User: The target is a NUDIX domain-containing protein from Bacteroidota, and the binder is a nanobody. Where do they meet?

Target: MKYIDCVGLIVVENRELMLAFSKNKNAWYLPGGKVDAGETPLQAMQREIREELNMDLPADSLHWYYHITAPAFGENNVEMRQNCFLHQLRQTPQPSAEIGAVRFFSLETYRKEQHQVRGVLLAFEKLQQDGLVD

Starting nanobody: QVQLQESGGGLVQAGGSLRLSCAASGSTFSKGLVTWYRQAPGKQREWVATMLFDGTIYYASSVEGRFTLSRDNAKNTVYLQMNSLKPEDTAVYYCNLPDDGEEYWGQGTQVTVSS

Computed backbone of the complex, before any changes:
């Protein structure tokens, strides 16, 4: 069993969760990615969002929210350990690189997608527990 | 070390009011998300209200219009004002704060509403 340390961005608007479509994995994920050697999770979050969504997020706009442990989607014997940060958008995300789109989901609409990432389902569960989504 | 302490619970007649407090040390509510939950004996924990870091507040439908969440940054304290209390509101009330890799919980304060 291999472990990867990751970060994920939690943006909730109108009780829906923002996800990013990965062209390589053909699935909707929390925006984010792996933490590189020598980075803090906060630094990784900032770097990933700049790369994926072309936004520069100040450190004081990112609030640690929750830690998710889940099997990495599409990987065998890999477990993702993901620090998630709450953020309120002040710019429009501009997908780039491997990200094809950004969209807000309810859990109901997410379950209609071809693939459902386990880590995203756990994020919805926590958000429901905290009253941030339905 | 982050510590949360709830207070303000007690026995009250239906229709009455209580104000719960959650005081924090080692962290601040002004930058964080705070959530109130309640749990009655033999039942699952129930979400009550959440205040986001920007001051946005959500309430469970069962308490909306009766409960009000507020924050006093100078005292590093969050308040849950509970009005028009019903016997169904009887529970232990907990506050919760995520901070830097951990979730912190208070020990809880008992609210008992008699008919």
């Amino acid at each position: 069993m291999k472990y990867i340390d990751c970060v994920g961005l939690i943006v909730v608007e109108n009780r829906e969760l923002m996800l990013a479509f990965s062209k390589n994995k053909n699935a909707w994920y929390l925006p984010g990615g792996k933490v590189d050697a020598g980075e803090t999770p906060l630094q990784a979050m900032q770097r990933e969002i700049r790369e994926e969504l072309n936004m520069d997020l100040p450190a004081d706009s990112l609030h640690w929210y929750y830690h998710i442990t889940a099997p990495a989607f599409g990987e065998n014997n890999v477990e993702m350990r993901q620090n998630c940060f709450l953020h309120q958008l002040r710019q429009t995300p501009q997908p780039s690189a491997e990200i094809g789109a950004v969209r807000f989901f309810s859990l109901e609409t997410y379950r209609k997608e071809q693939h459902q990432v386990r880590g995203v389902l756990l994020a919805f569960e926590k958000l429901q527990q905290d009253g941030l989504v339905d | 070390q982050v510590q949360l302490q709830e207070s303000g619970g007690g026995l009250v007649q239906a229709g009455g009011s209580l104000r719960l407090s959650c005081a924090a040390s080692g962290s601040t509510f002004s930058k964080g998300l705070v959530t109130w939950y309640r749990q009655a004996p033999g039942k699952q924990r129930e979400w009550v209200a959440t205040m986001l870091f920007d001051g946005t507040i959500y309430y469970a439908s069962s308490v909306e219009g009766r409960f009000t969440l507020s924050r006093d940054n100078a005292k590093n304290t969050v308040y849950l004002q509970m009005n028009s209390l019903k016997p169904e509101d009887t529970a232990v009330y907990y506050c919760n704060l995520p901070d830097d890799g951990e979730e912190y919980w208070g020990q809880g304060t008992q609210v008992t509403v008699s008919s």

Reply: The site spans the target's strand residues H63, W64, Y65 and L86, helical residues K126, Q129 and D130, and nearby loops. All structures and binding outcomes here are predicted, not measured. Numbering runs sequentially along each chain, without an antibody scheme.

The binder's L33 in CDR1 lies against target Y65 and L86. In CDR2, F53 rests on H63, L86, H87 and Q88, while L52 and Y58 cover L132. Binder Y37, W47 and T50 hydrogen-bond to target D130, and P98 in CDR3 sits on W64 and Y65.

User: Assuming the K31A variant were built, would it beat the starting design at binding?

Reply: Most likely, yes, and it becomes the baseline. This CDR1 residue hydrogen-bonds to target H63 through its backbone, which alanine does too. The lysine side chain seems dispensable, though the unchanged contact doesn't explain the gain.

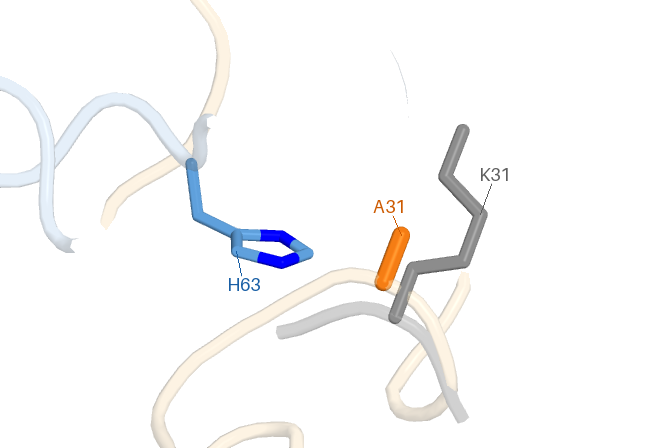
K31A beside target H63, with the old side chain gray, the new one orange and target residues blue. Each close-up shows one of several predicted models, with close polar atoms joined by dashes; a bond that most other predictions lack is treated as absent in the text.

User: Is the variant with L33G, F53Y and D99V worth pursuing for binding?

Reply: No, it is predicted to bind far worse. It has no reliable placement on the target, so its contacts are unknown. Glycine removes the side chain that lies against target Y65 and L86, and tyrosine adds a hydroxyl to a closely surrounded ring. Either could hurt, while D99 in CDR3 only grazes target W64, but the three effects can't be separated.

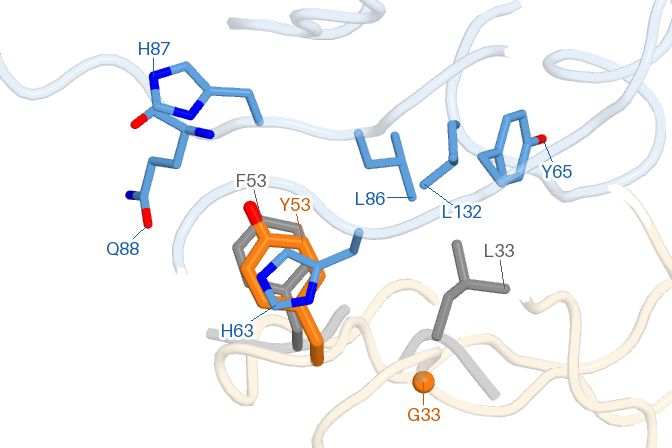
F53Y and L33G laid onto the baseline's pose, among target H63, Y65, L86, H87, Q88 and L132.

User: Does G55D improve binding?

Reply: No, it is predicted to be roughly neutral, so the baseline stays. Neither glycine nor aspartate at this CDR2 position keeps any contact with the target.

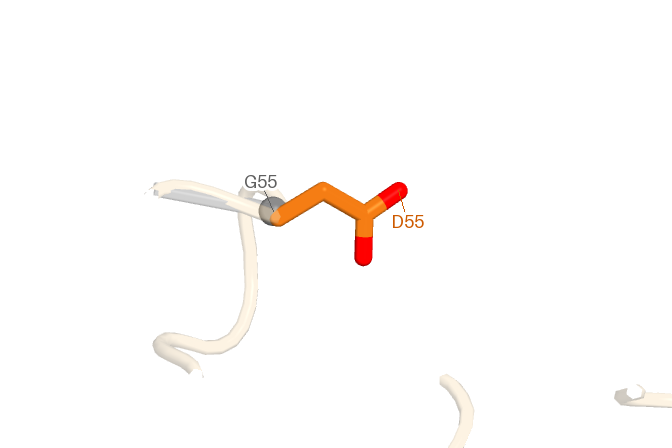
G55D, with no target residue near enough to draw.

User: Compare the variant carrying T28D, L52I and D54E with the baseline: which binds more tightly?

Reply: The variant, by prediction, and all three mutations carry forward. In CDR2, isoleucine 52 keeps leucine's contact with target L132 and also reaches L86, while glutamate 54 gives up aspartate's hydrogen bond and packing with Q88. Position 28 in CDR1 stays out of the interface. A better hydrophobic fit may outweigh the lost bond, but no mutation is tested alone.

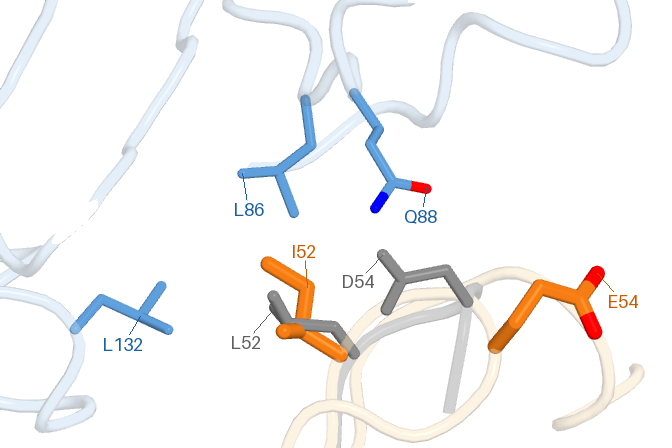
L52I and D54E with target L86, Q88 and L132.

User: Report the expected binding outcome of G55D with D99Q.

Reply: Likely improved, making this the new baseline. Position 55 still has no lasting contact, and glutamine 99 brushes target W64 as aspartate does. Elsewhere, binder L33 now reaches target L132. The earlier neutral result for G55D points toward removing the charge at 99, although the baseline has changed since, so that remains an inference.

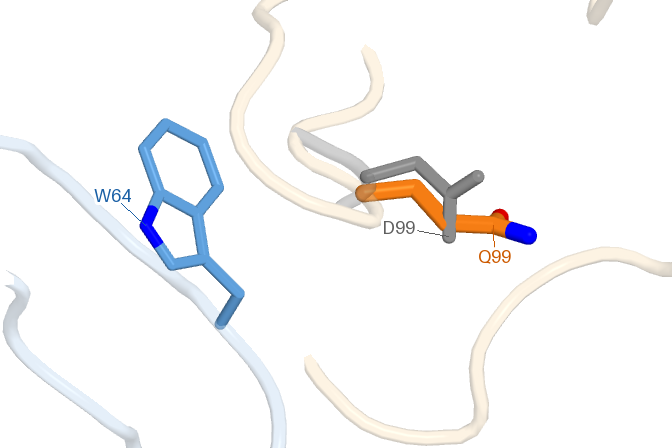
D99Q beside target W64.

User: If F53S were built, would it beat the baseline?

Reply: Probably not; it would fall far short. Serine trades the ring's packing against target H63, L86, H87 and Q88 for a hydrogen bond to Q88. Binder I52 shifts from L86 to Q88, L33 leaves L132, and Y37 loses its bond to the Q129 backbone. A small polar group apparently can't replace that broad surface.

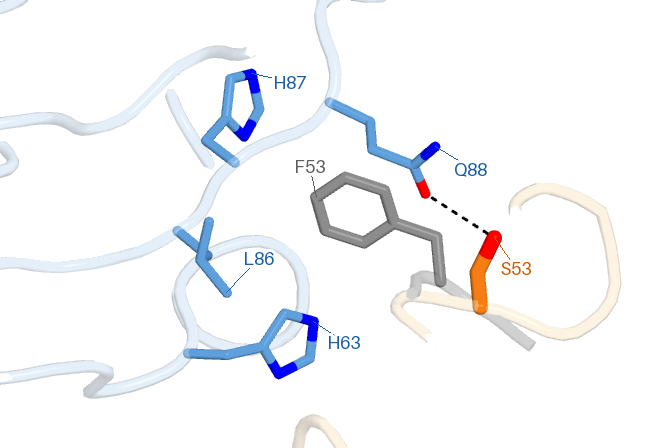
F53S among target H63, L86, H87 and Q88.

User: Is G32H with E102R worth pursuing?

Reply: Not for binding, which is predicted to be unchanged, so neither is kept. Histidine 32 in CDR1 settles against target H63, which glycine only skims, without evident benefit. Position 102 in CDR3 stays at the fringe of target W64 with either charge.

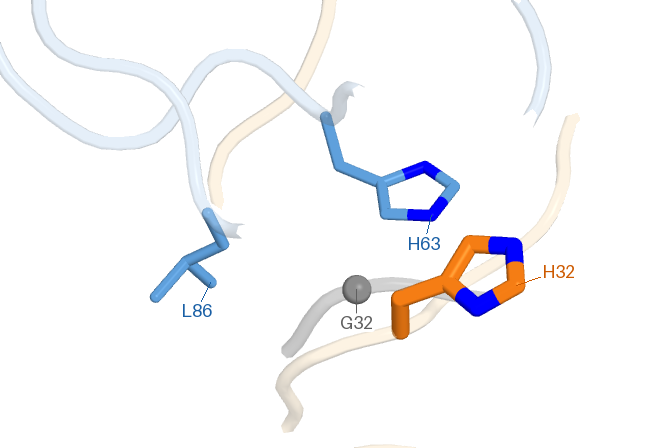
G32H near target H63 and L86.

User: Does E103L improve binding?

Reply: No, it is modelled as about neutral, and E103 stays. This CDR3 residue exchanges a salt bridge with target K126 for packing against W64 and Y66. The hydrophobic contact may compensate for the lost charge pair, or neither may contribute much.

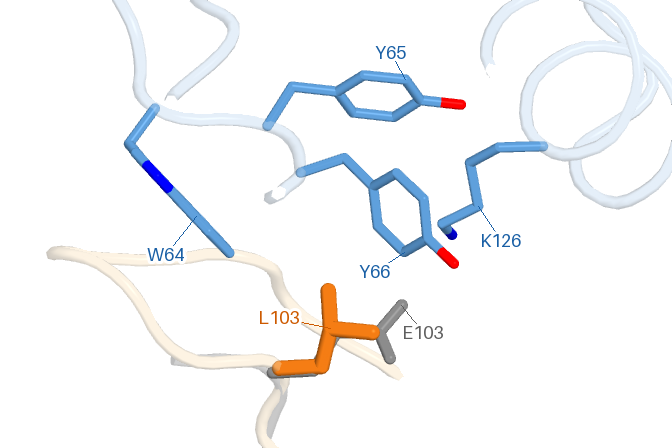
E103L with target W64, Y65, Y66 and K126.

User: Which binds more tightly, G32A or the baseline?

Reply: Neither; the predictions look equivalent, and glycine stays. The new methyl group meets target H63, but binder F53 loses its contact with that histidine. As with G32H, filling this space brings no apparent gain.

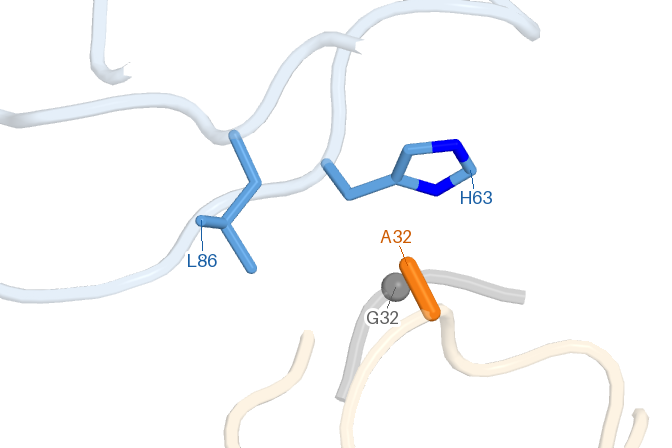
G32A near target H63 and L86.

User: What is the expected outcome of S30D, L33V and G101D together?

Reply: Likely comparable to the baseline, which stands. In CDR1, aspartate 30 replaces serine's hydrogen bond to target H63 with one from its backbone. The shorter valine 33 holds Y65 and L86 but misses L132, and binder I52 loses L86. In CDR3, aspartate 101 leans on target W64, which glycine hardly reaches. These small gains and losses may cancel.

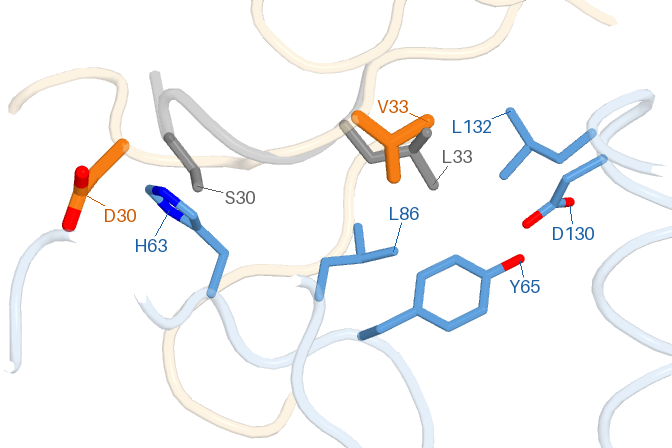
L33V and S30D with target H63, Y65, L86, D130 and L132.

User: Assuming a variant with T35N and G101I were built, would it beat the baseline?

Reply: Probably not; it would fall well behind. Threonine 35 in CDR1 has no stable target contact, while asparagine just reaches D130. Isoleucine 101 gains packing against target W64, but binder L33 and T50 both lose L132. Either mutation might shift how the nanobody sits, and the contacts don't establish which.

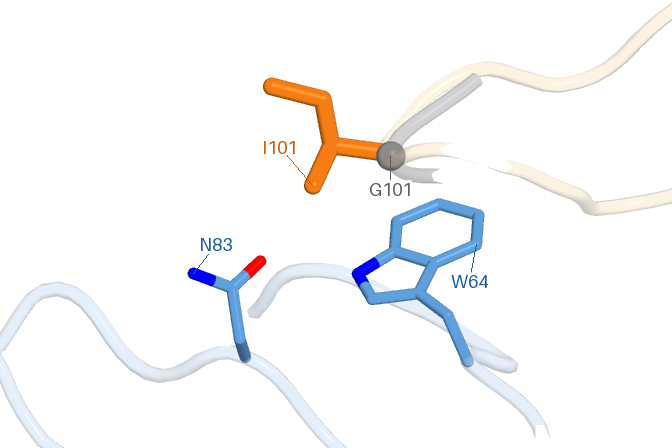
G101I beside target W64 and N83.

User: Is F53V worth pursuing for binding?

Reply: No, its predicted binding is far worse. Valine only grazes target Q88 and loses H63, L86 and H87, while binder L33 slips off L132. New hydrogen bonds from the binder's A31 backbone to H63 and from T56 to Q88 don't make up for it. Alongside F53S, this suggests that position 53 needs the ring's size and shape, with hydrophobicity alone falling short.

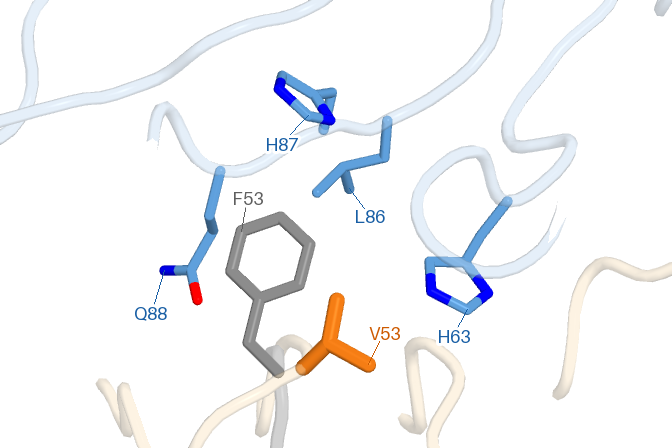
F53V among target H63, L86, H87 and Q88.

User: Does A31G with Y58D improve binding?

Reply: No, it is expected to make binding worse. Tyrosine 58 lies against target R15 and L132, whereas aspartate forms a salt bridge with R15 and abandons L132. Binder L33 loses L132 too. Position 31 skims target H63 either way. Uncovering the hydrophobic L132 plausibly costs more than the salt bridge returns, though glycine's flexibility could contribute.

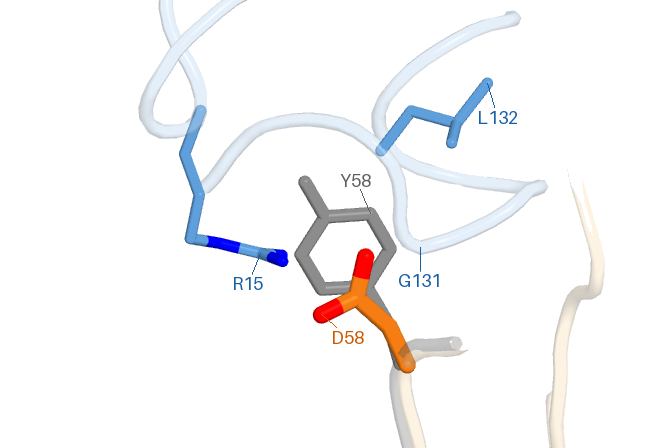
Y58D with target R15, G131 and L132.

User: Compare S30Y plus Y58W with the baseline: which binds more tightly?

Reply: The baseline, by a wide predicted margin. Tyrosine 30 loses serine's hydrogen bond to target H63 and scarcely meets it. Tryptophan 58 retains the contacts with target R15 and L132. The missing bond or the extra bulk may matter, but the contacts don't fully explain so large a drop.

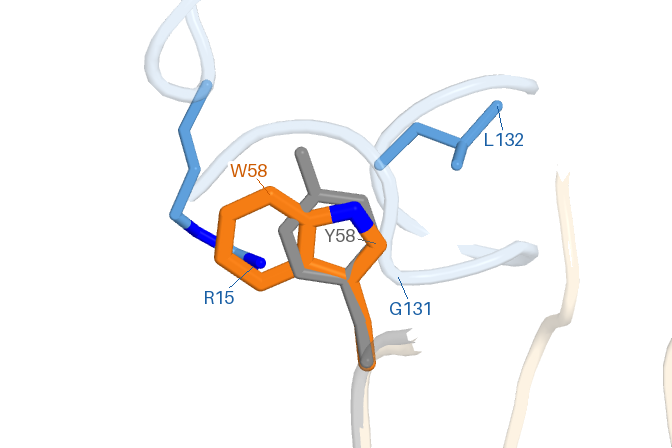
Y58W with target R15, G131 and L132.

User: Report the expected outcome of T50A, I52F and G101H.

Reply: Likely much impaired. Alanine 50 in CDR2 loses threonine's hydrogen bond to the target's D130 backbone and most of its contact with L132. Phenylalanine 52 adds target V12 to L86 and L132, and histidine 101 rests on W64 and hydrogen-bonds to W64 and N83. Binder E103 also ends up near the like charge of D130. The lost bond, repulsion or crowding may outweigh the added contacts.

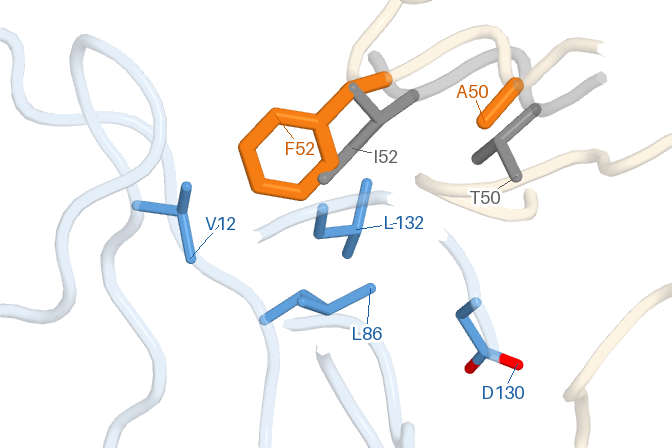
I52F and T50A with target V12, L86, D130 and L132.

User: Would D100E, if built, beat the baseline?

Reply: Probably not; they'd be even, so D100 stays. Both acids at this CDR3 position merely brush target W64, and the extra length finds no new partner.

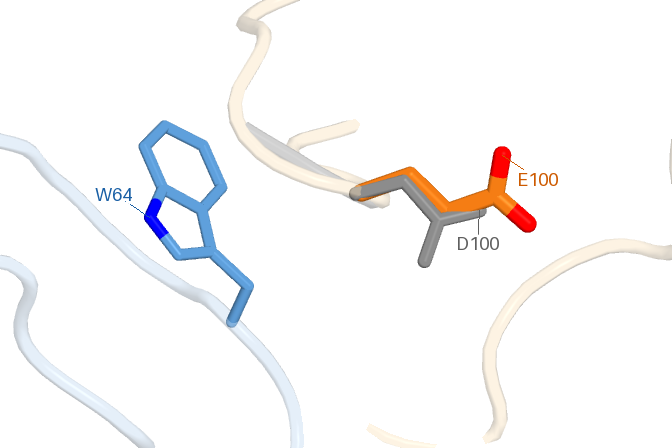
D100E beside target W64.

User: Is Y58I with E102D worth pursuing?

Reply: Not for binding; the prediction is about the same, and the baseline holds. Isoleucine 58 loses target R15 but keeps L132, while binder T50 loses its packing there. Position 102 remains marginal beside target W64. Set against the Y58D variant, this suggests that covering L132 matters more than reaching R15.

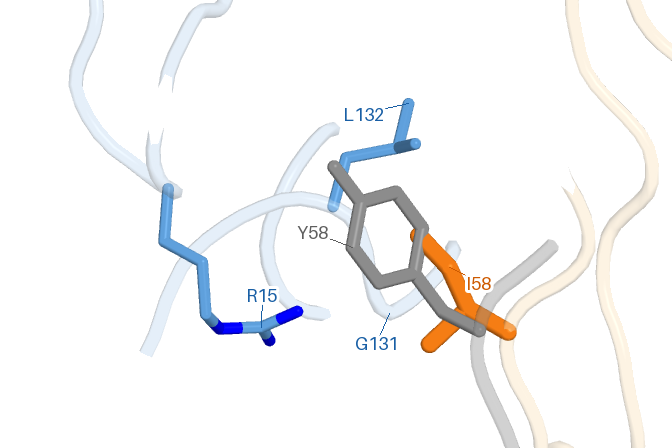
Y58I with target R15, G131 and L132.

User: Which design is best overall?

Reply: The one carrying T28D, K31A, L52I, D54E, G55D and D99Q. It is predicted to bind far better than the start, with a confidently modelled interface.

Final nanobody: QVQLQESGGGLVQAGGSLRLSCAASGSDFSAGLVTWYRQAPGKQREWVATMIFEDTIYYASSVEGRFTLSRDNAKNTVYLQMNSLKPEDTAVYYCNLPQDGEEYWGQGTQVTVSS

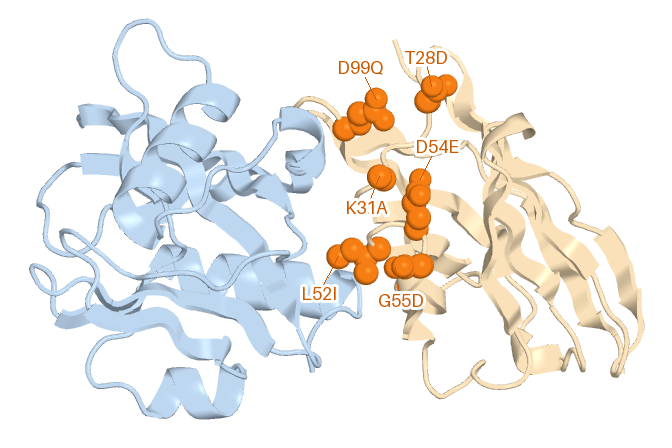
The final complex, with the target pale blue, the binder pale orange and side chains that differ from the start as orange spheres.

User: What does this target want from a binder?

Reply: The predictions favor hydrophobic cover over target Y65, L86 and L132, supplied by binder L33, I52, F53 and Y58. Phenylalanine at 53 has the clearest support, since serine or valine alone causes a large loss. Combined mutations suggest, less firmly, a medium aliphatic side chain at 33 and 52, and tyrosine or isoleucine at 58.

Around that patch, the favored design keeps hydrogen bonds from binder Y37, W47 and T50 to target D130 and from S30 to H63, with P98 against W64 and Y65. Alanine suits position 31 and glutamine appears to suit 99, while 32, 100, 102 and 103 tolerate the substitutions tried without gaining from them.

The predictions argue most directly against shrinking F53. Glycine at 31 or 33, tyrosine at 30 or 53, asparagine at 35, alanine at 50, phenylalanine at 52, aspartate or tryptophan at 58, valine at 99, and isoleucine or histidine at 101 also warrant caution, though each appears only alongside other mutations. Above all, they favor keeping the hydrophobic patch covered over trading that cover for a new hydrogen bond or salt bridge.